# Reading a nanobody's interface with a sunflower leucine-rich repeat protein

The target is a leucine-rich repeat protein from Helianthus annuus, possibly a single domain of it. The binder, a nanobody, covers a face of neighboring strands and adjoining loops, where acidic and basic side chains mingle with aromatic rings.

Target sequence: MREIKHLPDSICMLKHLKSLELESSLLLEKLPDDLGRLQCLEKLHLMDCISLGGIPNSIGNMKRLKRFRLTHCRQVEKLPEEIGSLECLEELDLEDCISLRDIPNNVCKLKSLIYLFLRFCIRVKKLPKELGCLKCLKELNIDGSGISRLPQSIYQLKSLCIYGSRGQLESYGFTSLTMTSRYRASYYVEL

Starting nanobody: QVQLVESGGGLVQAGGSLRLSCVVSGSDFSDYFYGWYRQAPGKQRELVAAITYSGSPDYVDSVKGRFTISKDNAKKTVYLQMNSLKPEDTADYFCNLSVGYNSDDSVWGQGTQVTVSS

Computed backbone of the complex, before any changes:
């Protein structure tokens, strides 16, 4: 467990860093504003950073970032629209970000995105209207989210697997559900 | 690239125990979802237990309370501790990994045979 409240700004000078992984940094409140100077970064994993209040706009400068995990970060209310500039991003995992209110519309610019995990994002009520633009998207997990309606554009994604509870998926009109091979209580539909 | 090698299978009497190991080579051990699956003769492969990259396990009802999935990041190894074994647990056991929730996009090991005699 890490006891620091702030990462030093000097971490932004590690221009060759490929992976930044912080697990259970329970006191961490803020990331450096210039974190996006880490232009070689391929993985940013922030797990159980329960005091973290936000993600800096400079995140959009991370042109090589492939995996962004922001799981159990219960104080984050908003993601910057600059997240849409992450042109190499393949995975966005926001599991248990219980204070997150919205998914930025610019998420629809993430042309390489394969995995979008929003499990237990209880305050997220809707997905961006143009989500069907994510032609590489293979898995969308919205189990335990507040999402009440899927955007019409999502039906353009013919092999997309959408994961949720039985009741949630049935509320969208799906009738042929499959129990997941990894989680006993979860279901999915393939479009 | 990434390879999975299972071991620890064998013949055991009903009520006995075995520990399966799955050694992972090549890359980002801590980044993946891991699962144990089994396939009895003439049957479809079925999930037994899964563990997320954060360490959260899940189990099918038929093994709950008897089997435990775990991992050791330092040894890059996923384990399945199987206690109170029954003849119906007889199967080939396979380890897998994936980035997502769908097993169809996973990497599989070659399997290890477990036989439980009555």
């Amino acid at each position: 467990m890490r006891e620091i409240k702030h990462l030093p700004d000097s971490i932004c000078m590690l221009k060759h860093l490929k992976s930044l992984e912080l697990e259970s940094s329970l006191l961490l409140e803020k990331l450096p504003d210039d974190l996006g100077r880490l232009q070689c970064l391929e993985k940013l994993h922030l797990m159980d950073c329960i005091s973290l209040g936000g993600i800096p706009n400079s995140i959009g400068n991370m042109k090589r970032l492939k995996r962004f995990r922001l799981t159990h970060c219960r104080q984050v209310e908003k993601l910057p629209e600059e997240i849409g500039s992450l042109e190499c991003l393949e995975e966005l995992d926001l599991e248990d970000c219980i204070s997150l209110r919205d998914i930025p519309n610019n998420v629809c610019k993430l042309k390489s995105l394969i995995y979008l995990f929003l499990r237990f994002c209880i305050r997220v009520k809707k997905l961006p209207k143009e989500l069907g633009c994510l032609k590489c998207l293979k898995e969308l997990n919205i189990d335990g989210s507040g999402i009440s309606r899927l955007p019409q554009s999502i039906y353009q994604l013919k092999s997309l697997c959408i994961y949720g509870s039985r009741g949630q998926l049935e509320s969208y009109g799906f009738t042929s559900l499959t129990m997941t091979s990894r989680y006993r209580a979860s279901y999915y539909v393939e479009l | 690239q990434v390879q999975l090698v299972e071991s620890g299978g064998g013949l055991v009497q009903a009520g006995g125990s075995l520990r399966l190991s799955c050694v992972v080579s090549g890359s980002d051990f801590s980044d993946y979802f891991y699962g144990w699956y089994r396939q009895a003769p003439g049957k479809q492969r079925e999930l037994v237990a899964a563990i997320t990259y954060s360490g959260s396990p899940d189990y099918v009802d038929s093994v709950k309370g008897r089997f435990t999935i775990s991992k050791d990041n330092a040894k890059k190894t996923v384990y399945l501790q199987m206690n109170s074994l029954k003849p119906e647990d007889t199967a080939d056991y396979f380890c897998n990994l994936s980035v997502g929730y769908n097993s169809d996009d996973s990497v599989w090991g070659q399997g290890t045979q477990v036989t439980v005699s009555s």

Every structure and binding change here comes from computation, not experiment. Numbering runs sequentially along each chain and follows no antibody scheme. Mutations are always in the binder, and each design is made from, and compared with, the running best, initially the starting nanobody.

## D31N

In CDR1, D31 forms salt bridges with target K43 and R67 and a backbone hydrogen bond to R69, but lies near the target's like-charged E21. Should we worry about D31N?

Result: Yes, binding is predicted to worsen, and no reliable pose emerges. Asparagine keeps the size but drops the charge, suggesting that the salt bridges outweigh the repulsion.

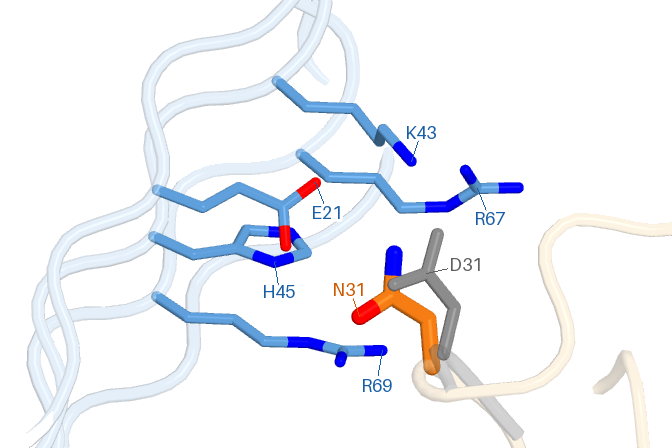
D31N overlaid on the earlier pose near target E21, K43 and R67, with the old side chain gray, the new one orange and target residues blue. Each close-up shows one of several predicted models, with close polar atoms joined by dashes; the text counts only contacts that most of the models share.

## D31Y+Y59E

D31 pairs with the target's basic patch, while Y59 in CDR2 only grazes target R184. Should this pair of mutations be avoided?

Result: Yes, predicted binding drops, with no dependable pose. Losing the acid at 31 may again be responsible, though Y59E could contribute.

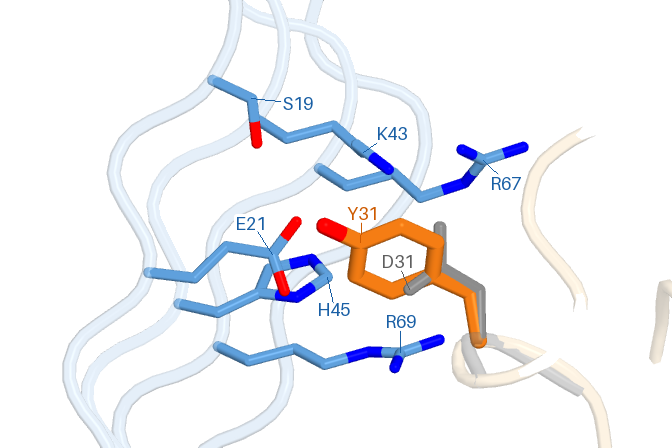
D31Y overlaid on the earlier pose near target K43, H45 and R67.

## S54I+L97Y+S98D

S54 in CDR2 brushes target M47. In CDR3, L97 has no stable contact and S98 hydrogen-bonds to target R182. Would these mutations make a stronger or weaker binder?

Result: Weaker, by prediction. An aspartate near an arginine sounds attractive, but without a trustworthy pose the contacts cannot explain the loss.

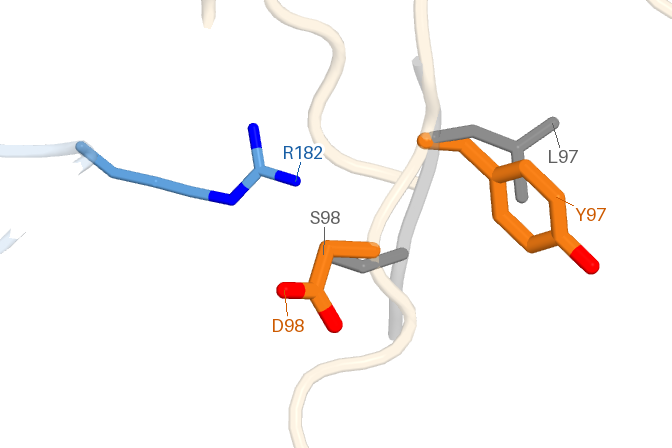
S98D and L97Y overlaid on the earlier pose near target R182.

## T52V+Y53M+S106D

In CDR2, T52 rests against target Y183, and Y53 lies on target M47 and R69 while hydrogen-bonding to D93. S106 in CDR3 has no lasting contact. True or false: this variant binds less tightly than the running best.

Result: True, it is predicted to bind less tightly, and its placement is uncertain. Methionine lacks tyrosine's ring and hydrogen-bond donor, which is one possible cause.

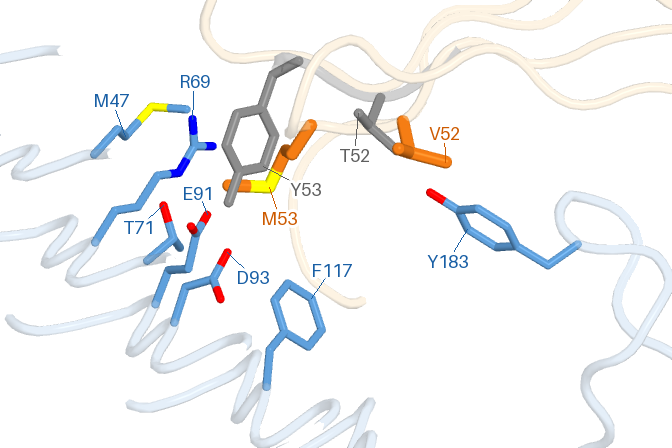
Y53M and T52V overlaid on the earlier pose near target M47, R69, D93 and Y183.

## A50F+Y53W+S103L

A50 in CDR2 touches target R182, Y53 bonds to target D93, and S103 in CDR3 skims target S181 and R182. What binding outcome would you expect?

Result: Probably unchanged binding, according to the model, so the running best stays. F50 meets target Y183 and L103 meets R182. W53 keeps tyrosine's contacts and adds target T71, suggesting that another ring able to donate a hydrogen bond is tolerated here.

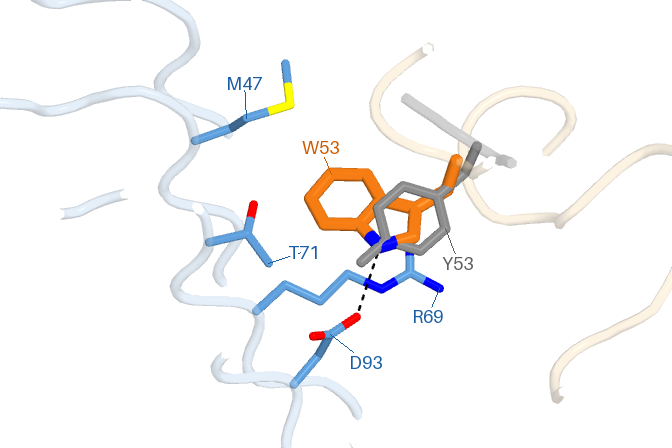
Y53W beside target M47, R69, T71 and D93.

## D28N+S106T

D28 in CDR1 forms a salt bridge with target K43, and S106 has no regular partner. Can you order this design without fear of losing binding?

Result: No, predicted binding falls, and no pose is convincing. Removing an acid beside the basic patch may hurt, but the two mutations are not separated.

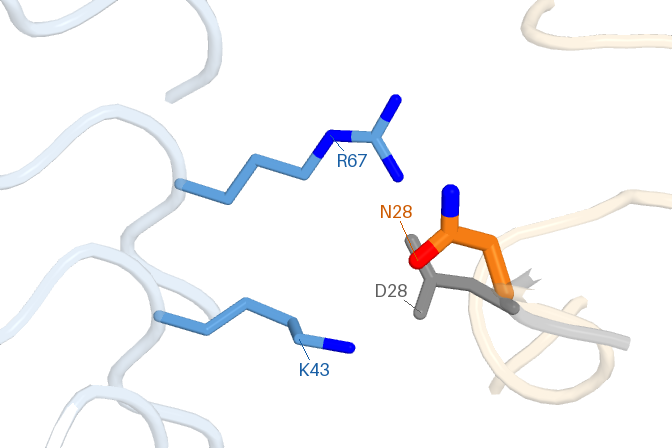
D28N beside target K43 and R67.

## S56R+V99R

S56 in CDR2 makes no stable contact, and V99 in CDR3 leans on target Y115. Should we worry about introducing two arginines?

Result: No, they are predicted to enhance binding, and this becomes the running best. R56 forms a salt bridge with target E95 and a hydrogen bond with H72. R99 keeps the Y115 contact and pairs with target E90 and E91. Reaching these acids apparently outweighs placing R56 near target R184 and R99 near target R67.

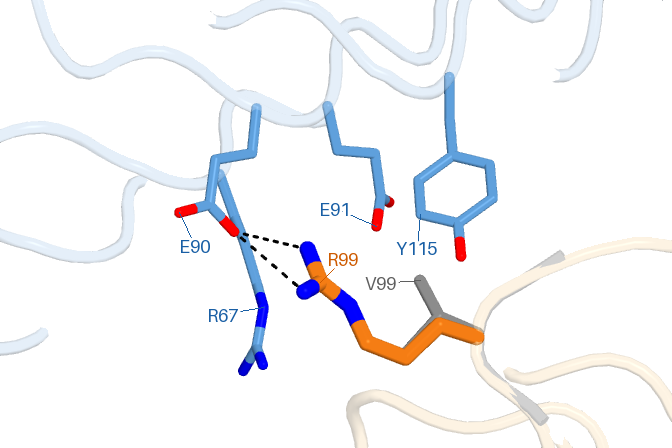
V99R among target R67, E90, E91 and Y115.

## S103P

In the running best, S103 in CDR3 has no steady hold on the target. Should a proline here be avoided?

Result: No, it boosts predicted binding and is carried forward. P103 makes no steady contact either, but binder Y53 gains a hydrogen bond to target T71, and binder D58 a salt bridge with target R119. Proline restricts the backbone and may favor a useful loop shape, though the contacts do not establish this.

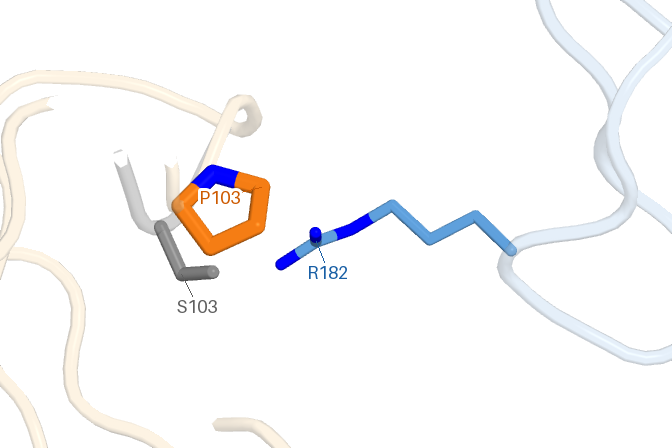
S103P near target R182.

## F33N+T52R+P57T

F33 in CDR1 now lies against target F117, while T52 and P57 in CDR2 lack stable contacts. Would these mutations give a stronger or weaker binder?

Result: Stronger in the model, and all three join the running best. R52 forms salt bridges with target D93 and E95, while N33 and T57 make no lasting contact. Arginine's long, positive side chain suits that acidic pair and is the likeliest contributor, although it is not tested alone.

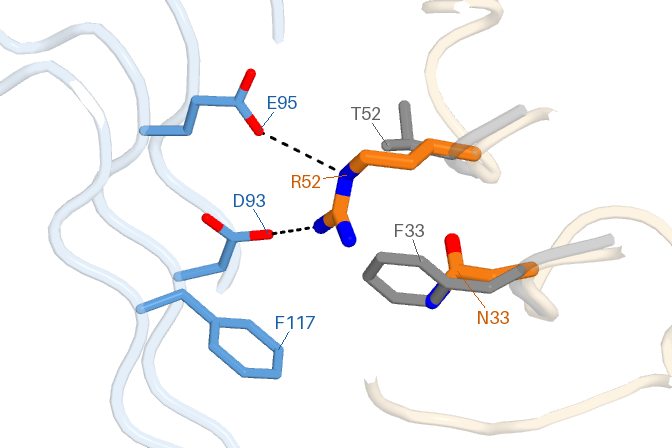
T52R and F33N near target D93, E95 and F117.

## R52T+R56S+T57P

These mutations restore three starting residues in CDR2. R52 pairs with target D93 and E95, R56 pairs with E95 and lies on target F120, and T57 has no partner. True or false: this variant binds less tightly than the running best.

Result: True, predicted binding is far weaker. T52 touches target Y183, S56 and P57 engage nothing steadily, and binder D58 loses target R119. Leaving the acidic pair without either arginine probably explains much of the drop.

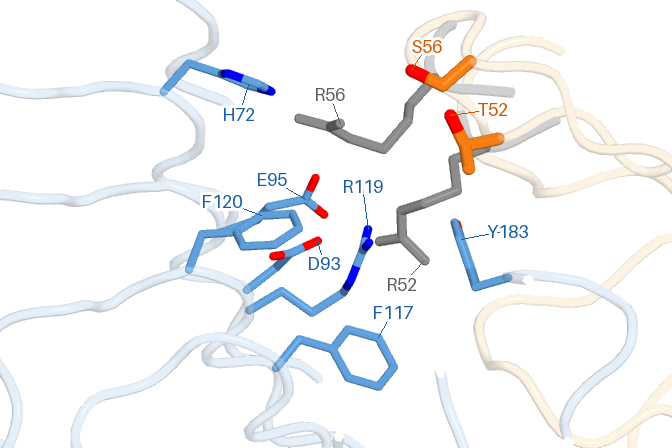
R56S and R52T near target D93, E95, F120 and Y183.

## D31E+R52F+Y101S

D31 bridges to target K43 and R67, and R52 to target D93 and E95. Y101 in CDR3 nestles against target F117, N141, Y163 and R182. What binding outcome would you expect?

Result: Probably much diminished binding, with a shift in the modelled pose. E31 keeps target K43 but loses R67, and F52 trades its salt bridges for contact with target R182 and Y183. S101 hydrogen-bonds to target E139 but loses F117, N141 and R182. Three anchors change together, so the blame cannot be divided.

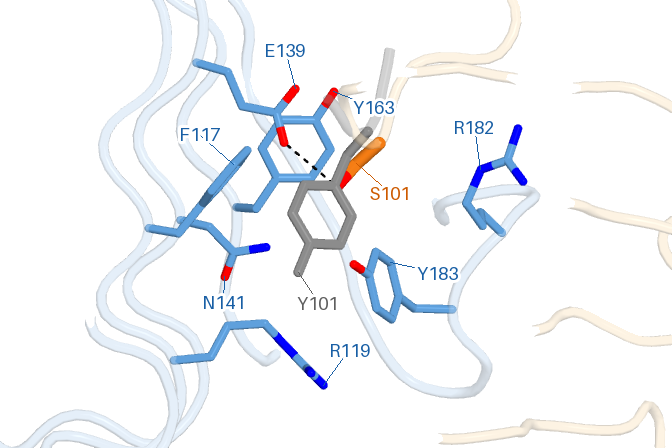
Y101S among target F117, E139, N141, Y163 and R182.

## D31W+G100K

D31 sits against target K43 and R67, and G100 in CDR3 lightly touches target Y115, F117 and E139. Can you order this design without fear of losing binding?

Result: No, predicted binding falls sharply, with no credible pose. The acid at 31 is gone, and lysine may need room that glycine does not.

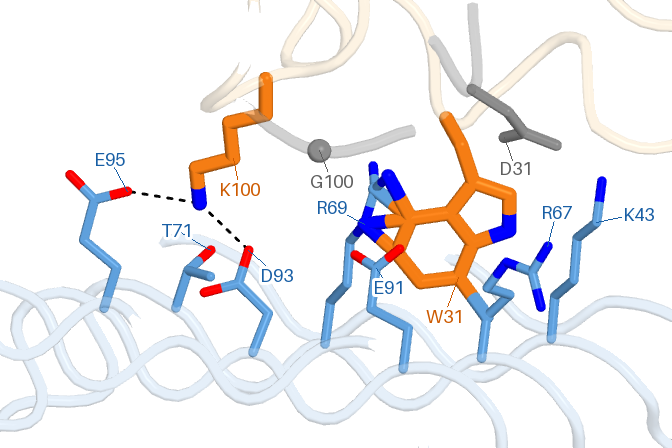
D31W and G100K with target K43, R67, R69, E91 and D93.

## R52T+R56Y+N102S

R52 and R56 share target E95, and N102 in CDR3 makes backbone hydrogen bonds with target E139 and Y163. Should we worry about replacing them?

Result: Yes, binding is predicted to worsen. S102 preserves the backbone bonds, Y56 hydrogen-bonds to target H72, and T52 touches target Y183. Binder S54 gains a hydrogen bond to target E95, but these neutral contacts seem not to replace the salt bridges.

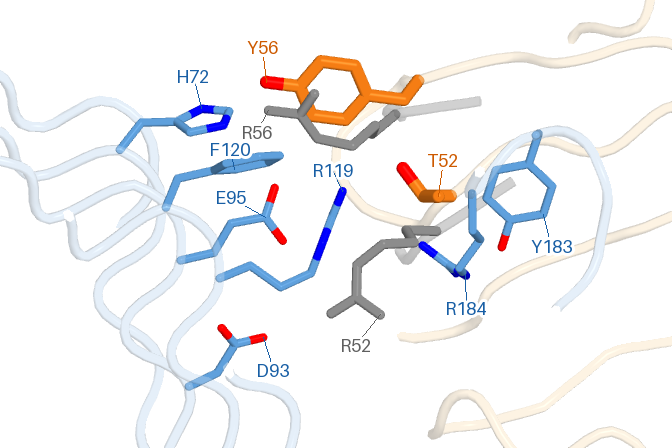
R56Y and R52T near target H72, D93, E95 and Y183.

## D31W

Here D31, the partner of target K43 and R67, changes alone. Should tryptophan be avoided?

Result: Yes, predicted binding drops. W31 spreads over target E21, K43, L44, H45, R67 and R69 and hydrogen-bonds to E21, yet charge pairing appears to be worth more than this broad contact. The loss is milder than with D31W+G100K, implying that the lysine adds harm in that pair.

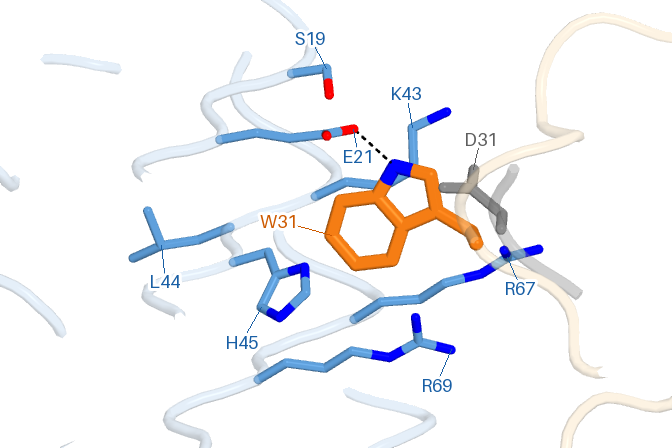
D31W against target E21, K43, H45, R67 and R69.

## Y101V

Y101 contacts target F117, N141, Y163 and R182, and its backbone bonds to target E139. Would valine make a stronger or weaker binder?

Result: Much weaker, the model predicts. V101 keeps only the backbone bond and target Y163. Like serine, valine is probably too short to span the surface that the ring covers.

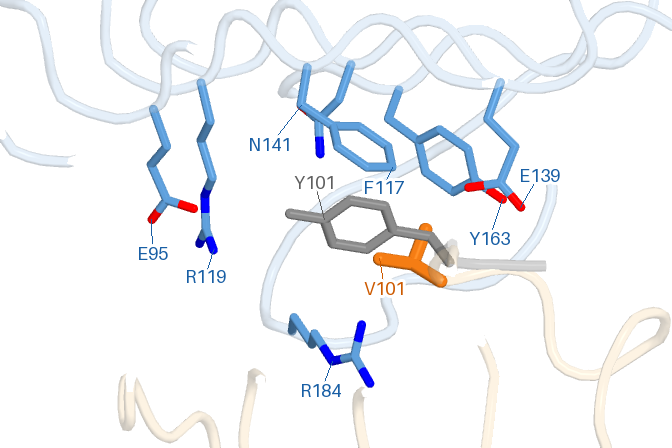
Y101V among target F117, E139, N141 and Y163.

## G100Y+N102Y

These residues flank Y101: G100 grazes target Y115, F117 and E139, and N102 makes backbone bonds with target E139 and Y163. True or false: this variant binds less tightly than the running best.

Result: True, predicted binding is far weaker, and the pose is unresolved. Extra rings may crowd this close-fitting stretch of CDR3.

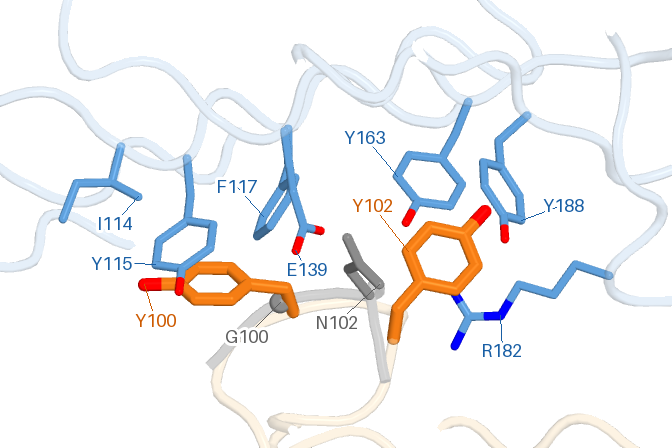
N102Y and G100Y overlaid on the earlier pose near target Y115, F117, E139 and Y163.

## D28Y+Y32F+R52S

In CDR1, D28 now has no stable contact and Y32 brushes target R67. R52 pairs with target D93 and E95. What binding outcome would you expect?

Result: Probably much diminished binding, by computation. Y28 hydrogen-bonds to target E42 and touches R67, F32 has no steady partner, and S52 only skims target Y183. Losing R52's salt bridges is the likeliest cause, since every design that removes them fares worse, though always alongside other mutations.

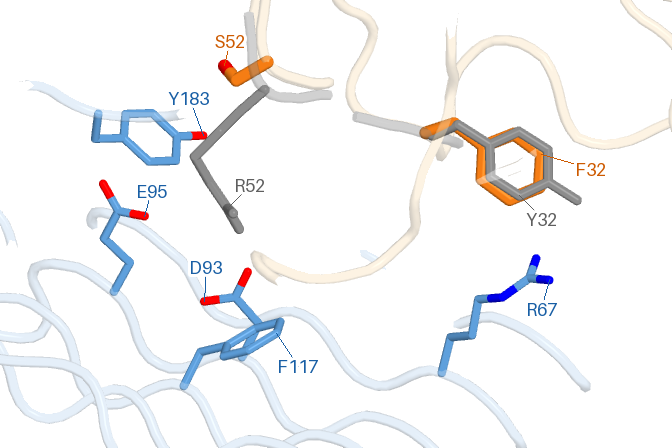
R52S and Y32F near target R67, D93, E95 and Y183.

## What this target wants from a binder

The overall best design carries F33N+T52R+S56R+P57T+V99R+S103P. It is predicted to bind far better than the starting nanobody, with moderate confidence in its interface.

Final nanobody: QVQLVESGGGLVQAGGSLRLSCVVSGSDFSDYNYGWYRQAPGKQRELVAAIRYSGRTDYVDSVKGRFTISKDNAKKTVYLQMNSLKPEDTADYFCNLSRGYNPDDSVWGQGTQVTVSS

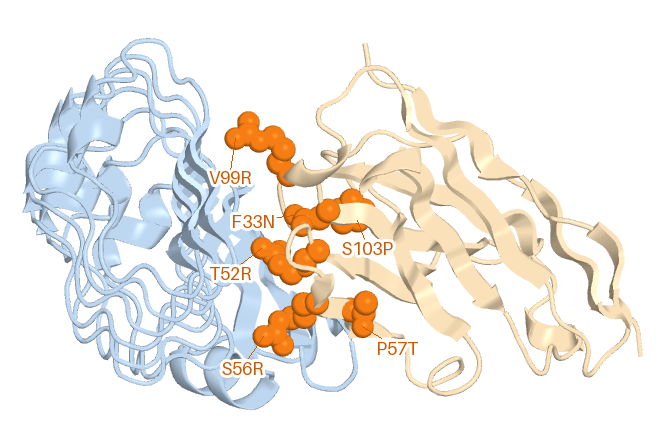
The final complex, with the target pale blue, the binder pale orange and side chains that differ from the start as orange spheres.

The predictions favor charges matched to each patch of the target: aspartate at binder position 31 for target K43 and R67, arginines at 52 and 56 for the D93 and E95 patch, and arginine at 99 for E90. The arginines are supported only by combined mutations. Binder D58 and D61 also pair with target R119 and R184, but are never varied.

The predictions also favor tyrosine at binder position 101, spanning target F117, N141, Y163 and R182, and proline at 103. Position 53 seems to suit an aromatic ring that can hydrogen-bond to target D93.

They argue against neutralizing D31, stripping the CDR2 arginines or shrinking Y101 and, less conclusively, against adding bulk at G100.